The target surface covered by this binder combined a helix face, the neighbouring edge of a beta sheet and several loops, one of them rich in proline and alanine. It belonged to a DUF3887 domain-containing protein from Rhodanobacteraceae.

Target sequence: MKQAIPFILPAMLMAFGSAQAQTAPAQQPAQSSQQAPQQAPAPTPASAEQTASCGGAVNKALTAMDKGDFNGATQSFDPNGKPTSDKLQQAWGALTQQYGKAKSIGGADKGQMVQGYTVVLVPMQFDKGKVGAEAACGVNGQLVVLRFGLMPNAAGSKS

Starting minibinder, 89 residues: MSFIRSLLKKFRKYRKYRIRDSDGKEFVVYQYDGIYFYYNPRTKALFITISMSRNILERIIRYLFYFGKSSSSSFFFFLFLLEFLEEFD

Structure prediction before any mutation:
Amino acid sequence: MKQAIPFILPAMLMAFGSAQAQTAPAQQPAQSSQQAPQQAPAPTPASAEQTASCGGAVNKALTAMDKGDFNGATQSFDPNGKPTSDKLQQAWGALTQQYGKAKSIGGADKGQMVQGYTVVLVPMQFDKGKVGAEAACGVNGQLVVLRFGLMPNAAGSKS
Amino acid sequence: MSFIRSLLKKFRKYRKYRIRDSDGKEFVVYQYDGIYFYYNPRTKALFITISMSRNILERIIRYLFYFGKSSSSSFFFFLFLLEFLEEFD
């Protein structure tokens, strides 16, 4: 499998200001001969309340999964279509199989509003590296997306 | 490769999607019932996405894909900024 995602992610850091990404349309053919759909304004900061609400939901889910309480972890998700506990168990298990045990779960960083969702990042320390939990929450602060990935190393860490 | 094979045994009914990053490189993402994952055997990086809706996931990823091509912020960039291609088998 060819891939460049881990290396591209550090190089494709979010803009500090307003930048429009002008790329070929994703998913094809909504294009209808029109060119770039360039209506991607920069994300705006989420309010402290939105950040705390979404971050709290993420921390509850992560803490529950770390304790093996996958049923409890489902409670952080929007009940309309939430994942089953078995799916969360499989996802967390794959994460721990690859990165070892979680040693700490941080707090949410400053949230951003993306397409009406609150997006937060929760850093975690695992045996084999720093793993980020990035989440999107709906208006009620309930999870609709939860992603895990290796975070870039802090400055001075080259391994 | 042995890691990805052991993981795929747990997801016996999975779909494969070809996706393209901002550099035009294509990758395979494995999907099982709302879980998307990708493993880079060279860097040993594993990415997992749990989404309640493909449409919600695609809206967020598409936005970050277009926005992220012009940014250098670290906050969002462990996110998988890829253009979804059609599912293949």
């Amino acid at each position: 499998m060819k891939q460049a995602i881990p290396f591209i992610l550090p190089a494709m850091l979010m803009a500090f200001g307003s930048a429009q990404a002008q790329t070929a349309p994703a998913q094809q053919p909504a294009q209808s001969s029109q060119q770039a759909p360039q209506q991607a304004p920069a994300p705006t900061p989420a309010s402290a309340e939105q950040t705390a609400s979404c971050g709290g939901a993420v921390n509850k889910a992560l803490t529950a999964m770390d304790k093996g309480d996958f049923n409890g972890a489902t409670q952080s998700f929007d009940p309309n279509g939430k994942p089953t506990s078995d799916k969360l168990q499989q996802a967390w298990g794959a994460l721990t199989q690859q990165y070892g045990k979680a040693k700490s779960i941080g707090g949410a960083d400053k949230g951003q509003m993306v397409q009406g969702y609150t997006v937060v990042l929760v850093p975690m320390q695992f045996d084999k590296g720093k793993v980020g939990a990035e989440a999107a929450c709906g208006v009620n602060g309930q999870l609709v997306v939860l992603r895990f990935g290796l975070m870039p190393n802090a400055a001075g860490s080259k391994s | 490769m042995s890691f990805i094979r052991s993981l795929l045994k747990k997801f016996r009914k999975y779909r494969k999607y070809r996706i393209r990053d901002s550099d035009g490189k294509e990758f395979v993402v494995y999907q099982y019932d709302g879980i998307y994952f990708y493993y880079n055997p060279r860097t040993k990086a594993l990415f997992i996405t749990i989404s309640m809706s493909r449409n919600i996931l695609e809206r967020i990823i598409r936005y970050l894909f277009y926005f992220g091509k012009s940014s250098s912020s670290s906050f969002f960039f462990f996110l998988f900024l890829l253009e979804f291609l059609e599912e293949f088998d």

All structures were predicted, and each effect came from a computed assessment of the interface, not from measurement.

At the start, the binder's fourth strand paired with the target's sheet edge, its first helix lay against the target helix, and its second helix reached toward the proline-rich loop. Each trial made its swaps in the current lead, the best binder up to that point.

Trial 1 introduced S6I and L79R, and predicted affinity rose. In the binder's first helix, Ser6 had hydrogen-bonded to target Gln97, whereas Ile6 rested against it. Binder loop residue Leu79 had grazed target Arg147, and Arg79 found no lasting partner. The binder also shifted, so the gain could not be assigned to either swap. This design became the current lead.

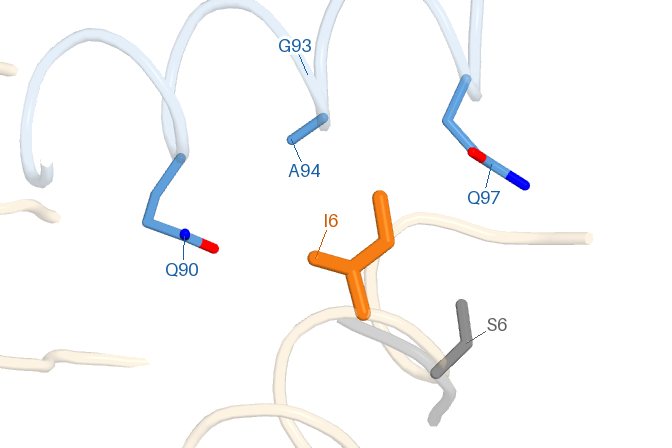
S6I beside target Ala94 and Gln97, with the old side chain gray, the new one orange and target residues blue. In every panel, a dashed line is a polar contact in that particular model; the text counts only contacts that most of the models share.

Trial 2 paired F3V with K44Q and left computed binding about level. The binder's Val3 kept the contact Phe3 had made with target Ala94 and added Gln97. Binder position 44 still hydrogen-bonded to target Gln98 through its backbone, which probably made the side chain less important. Neither swap was kept.

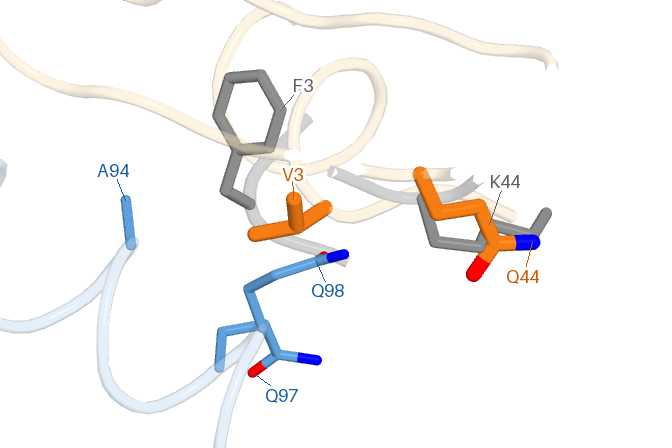
F3V and K44Q with target Ala94, Gln97 and Gln98.

In trial 3, I6Y, L46F and S72M sent predicted affinity sharply down. The binder's Ile6 had touched target Gln97, its Ser72 had brushed Gln112, and its fourth-strand Leu46 had nestled among Ala94, Gln98 and Tyr99. The variant could not be placed reliably on the target. All three swaps added bulk, so crowding was plausible, but its source was unresolved.

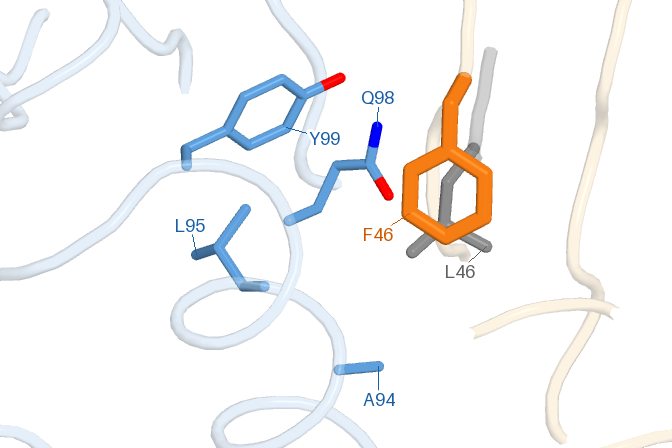
L46F among target Ala94, Leu95, Gln98 and Tyr99.

Trial 4 combined F11D, L57I and Y63I, and computed binding went down. The binder's Phe11 had leaned on target Gln90, a contact Asp11 lacked. In the binder's second helix, Ile57 still met target Val145, while Ile63 kept Ala40, Pro43 and Val114 but lost Gln115. Giving up two broad aromatic surfaces may have been the cost, although the binder also moved.

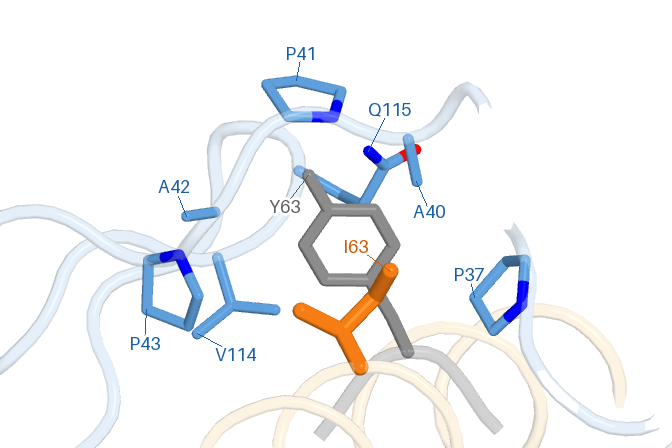
Y63I near target Ala40, Pro43, Val114 and Gln115.

With I35W and F75Y in trial 5, predicted affinity fell steeply. The binder's Ile35, on its third strand, had lain against target Lys87, while its loop residue Phe75 had no stable contact. No dependable bound arrangement emerged for the variant. Tryptophan may have been too large for the space beside Lys87, though it was not tested alone.

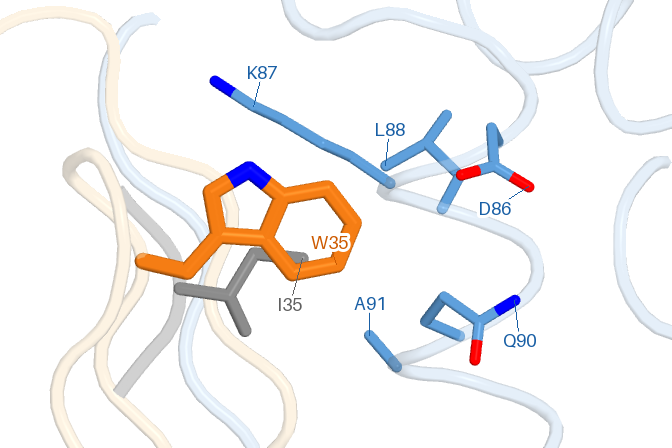
I35W overlaid on the earlier design's pose, near target Lys87, Gln90 and Ala91.

Trial 6 tried I35Y, F47W and F77Q, and computed binding dropped a long way. Previously, binder Ile35 had met target Lys87, binder Phe47 had covered target Gly149, and binder Phe77 had engaged target Glu134 and Arg147. The new placement was too uncertain to yield contacts. A ring at position 35 was again a suspect, but either accompanying swap could have contributed.

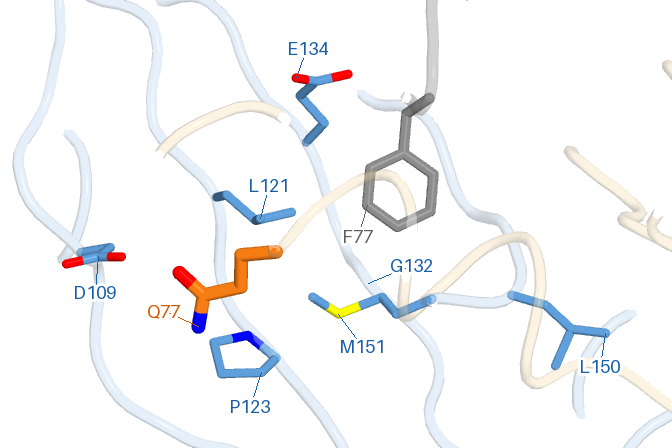
F77Q overlaid on the earlier design's pose, near target Leu121, Glu134 and Leu150.

Trial 7 brought Y32F, I35V and M52T, and computed binding went up. The binder's Met52 had spread across target Val144 and a loop including Phe77, Asp78 and Gly81. Thr52 covered less, but preserved the backbone pairing with Val144 and added a side-chain hydrogen bond to that residue's backbone. Binder Val35 still touched target Lys87, and binder position 32 stayed out of contact. The threonine hydroxyl offered a reasonable, unproven explanation. All three swaps entered the current lead.

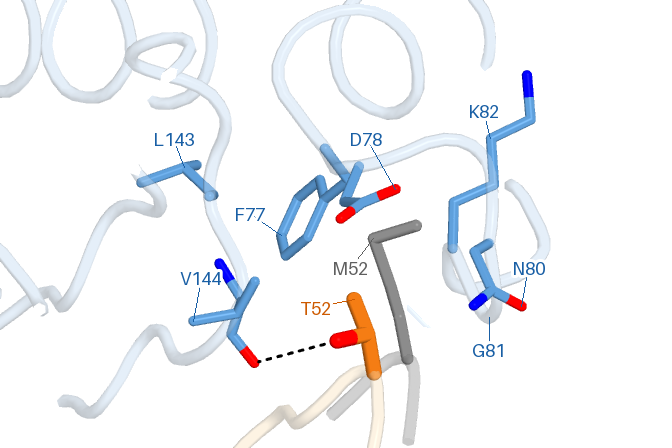
M52T with target Phe77, Gly81 and Val144.

In trial 8, D21N, R59M and F76N lowered predicted affinity. The binder's Arg59 had hydrogen-bonded to target Tyr117, whereas Met59 only lay against it and Gln115. Binder Phe76 had touched target Leu121, and the smaller, polar Asn76 let go. Binder position 21 made no steady contact in either form. Either lost interaction, or the accompanying shift, could have mattered.

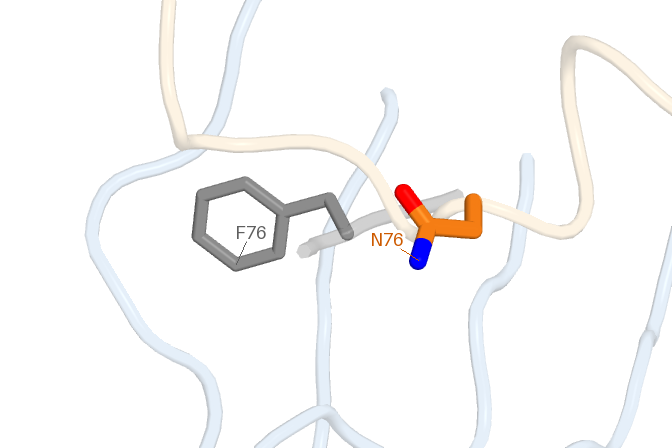
F76N, with no target residue near enough to be drawn.

Trial 9 made the fourth-strand swaps L46F and I50M, and computed binding went far down. Of the target partners of binder Leu46, Phe46 retained Tyr99 but lost Ala94 and Gln98. Binder Met50 kept its backbone bond to target Leu146, yet left target Phe77 and Pro83 for Leu146 and Phe148. The binder shifted and lost the salt bridge from its Lys10 to target Asp86. Both replacements were hydrophobic, which suggested that shape mattered here as well as greasiness.

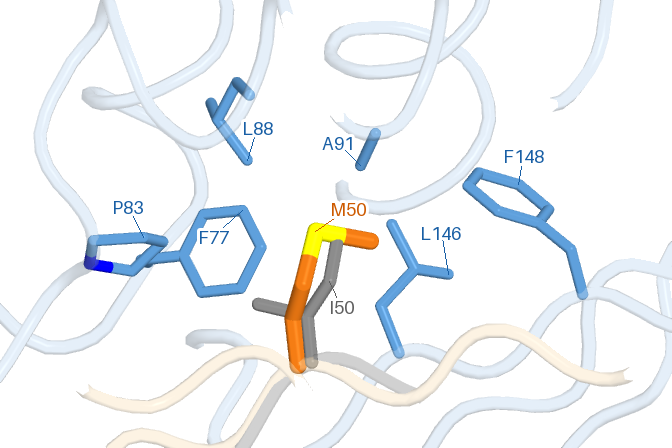
I50M among target Phe77, Pro83, Leu88, Leu146 and Phe148.

After L46V and R62M in trial 10, predicted affinity was essentially unchanged. Binder Val46 no longer reached target Ala94 but held on to Gln98 and Tyr99, and binder Met62 gave up only a glancing contact with target Met12. Position 46 seemed to accept a smaller aliphatic side chain more readily than a ring. The current lead stayed.

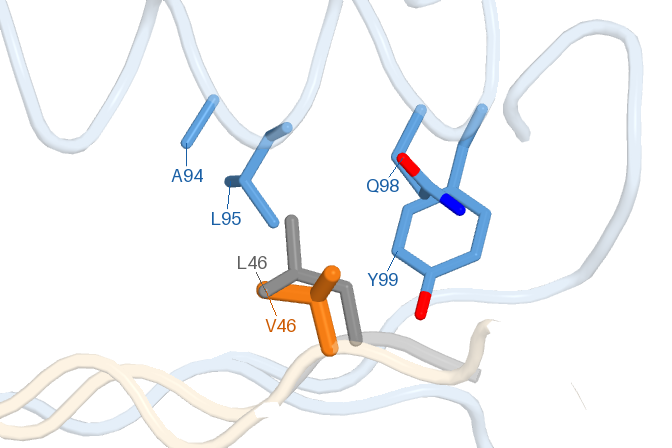
L46V beside target Ala94, Gln98 and Tyr99.

Trial 11 joined I48F to I61L, and the fall in predicted affinity was large. The binder's Ile48 had fitted against target Ala91, Leu95 and Phe148 while pairing with the backbone of Phe148; its Ile61 had merely skimmed target Arg147. The variant had no trustworthy docked position. A ring wedged between the target's helix and sheet may have disrupted strand pairing, although I48F was not isolated.

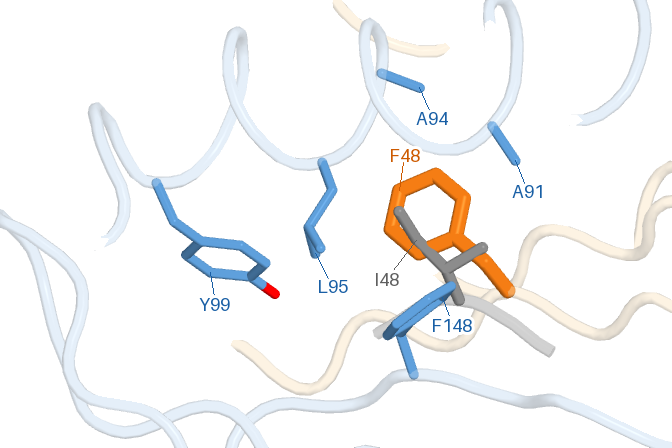
I48F among target Ala91, Leu95 and Phe148.

In trial 12, E83I and F84V made little difference to computed binding. Neither binder loop position held a steady target contact before or after, consistent with added hydrophobicity doing little where it had no partner. The swaps were set aside.

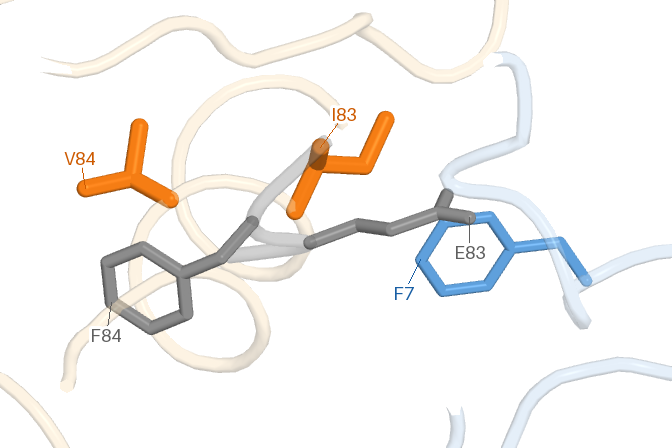
E83I and F84V, with target Phe7.

Trial 13 applied K44G, A45E and F65K, and predicted affinity rose. On the binder's fourth strand, Gly44 maintained the backbone bond to target Gln98, and Glu45 lay against target Leu150, whereas Ala45 had touched Ser159. Binder position 65 remained without a partner, while binder Phe3 gained contact with target Gln98. These modest changes did not single out a cause. The variant became the current lead.

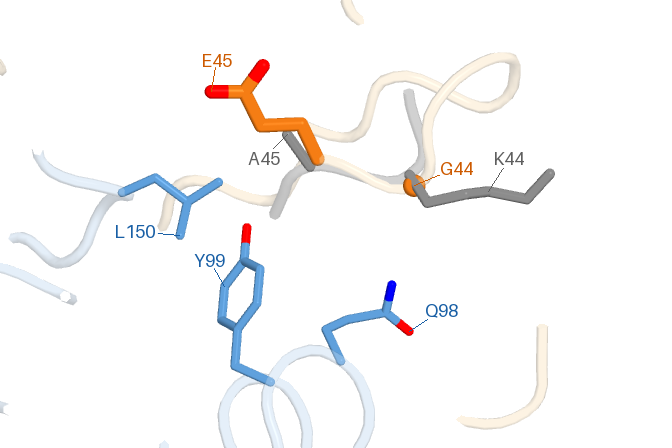
K44G and A45E with target Gln98, Tyr99 and Leu150.

Trial 14 used S2G and F37A, and computed binding went down sharply. The binder's Ser2 had hydrogen-bonded to target Gln97, and its third-strand Phe37 had covered Gln90, Ala91 and Ala94 on the target helix. Neither replacement kept those contacts, and the binder moved. Alanines leave a flat patch that a ring can cover, so removing Phe37 may have opened a gap, compounded by the lost hydrogen bond.

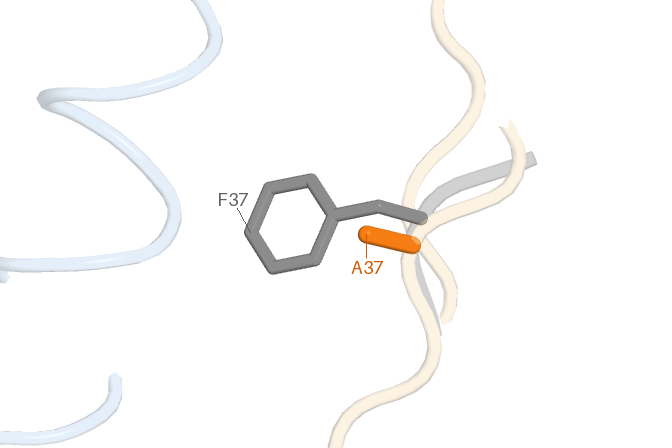
F37A, with no target residue within drawing distance.

With S53F, K65R and E86L in trial 15, predicted affinity fell heavily. None of these binder positions had been in steady contact, and afterward only Leu86 brushed target Gln98. The binder shifted, separating its Phe37 from target Gln90 and its Ile50 from target Phe77. Contacts at the swapped sites did not explain so large a loss.

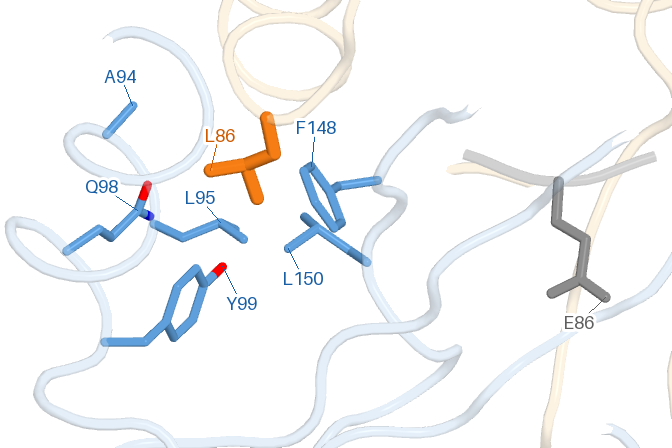
E86L near target Gln98, Tyr99 and Leu150.

Trial 16 combined F3V and F67Y, and computed binding held roughly steady. Binder Val3 touched target Ala94 and Gln97 instead of Ala94 and Gln98. Binder Tyr67 lay along target Pro41, Ala42 and Pro43, where Phe67 had met Ala40 and Pro43. Either ring apparently suited this proline-rich surface, and the current lead was retained.

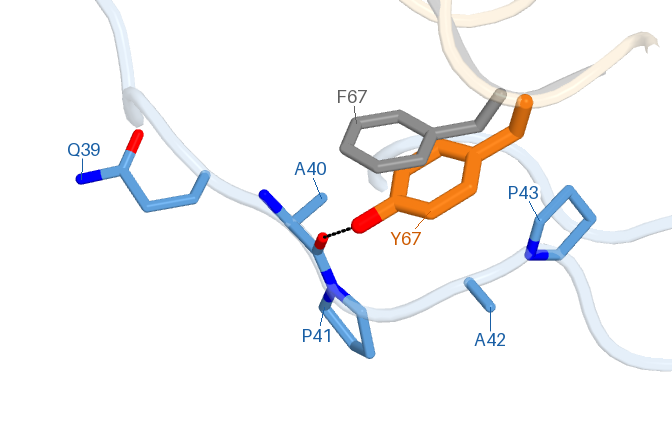
F67Y along target Ala40, Pro41, Ala42 and Pro43.

The best design overall came from trial 13 and carried S6I, Y32F, I35V, K44G, A45E, M52T, F65K and L79R. Its predicted affinity was far above that of the start, and its interface was modelled with confidence.

Final sequence: MSFIRILLKKFRKYRKYRIRDSDGKEFVVYQFDGVYFYYNPRTGELFITISTSRNILERIIRYLKYFGKSSSSSFFFFRFLLEFLEEFD

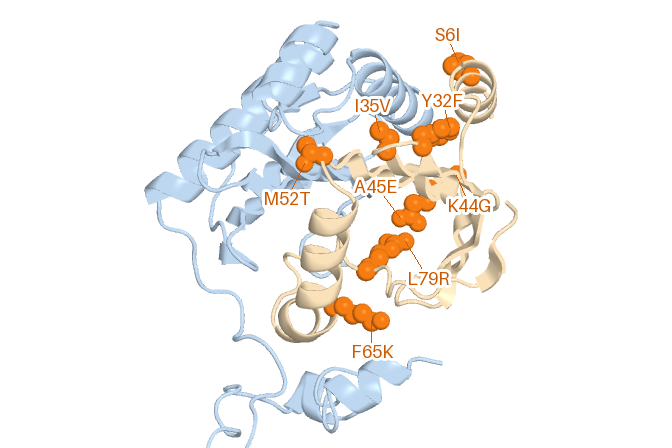
The final complex, with the target pale blue, the binder pale orange and side chains that differ from the start as orange spheres.

The predictions favored a binder strand and adjoining loop paired with the backbone of target Val144, Leu146 and Phe148. Branched aliphatic side chains suited the strand: leucine or valine at binder position 46, and isoleucine at 48 and 50, followed by a hydrogen-bonding threonine at 52. Against the target helix, the favored binder offered a compact residue at 35, rings at 11 and 37, and charges at 10 and 33 complementing target Asp86 and Lys87. Its second helix supplied Arg59 for target Tyr117 and aromatics at 63 and 67 for the proline-rich loop. Although swaps were always tested in groups, the predictions argued against rings at binder positions 35, 46 and 48, and against stripping those at 11, 37, 63 and 76.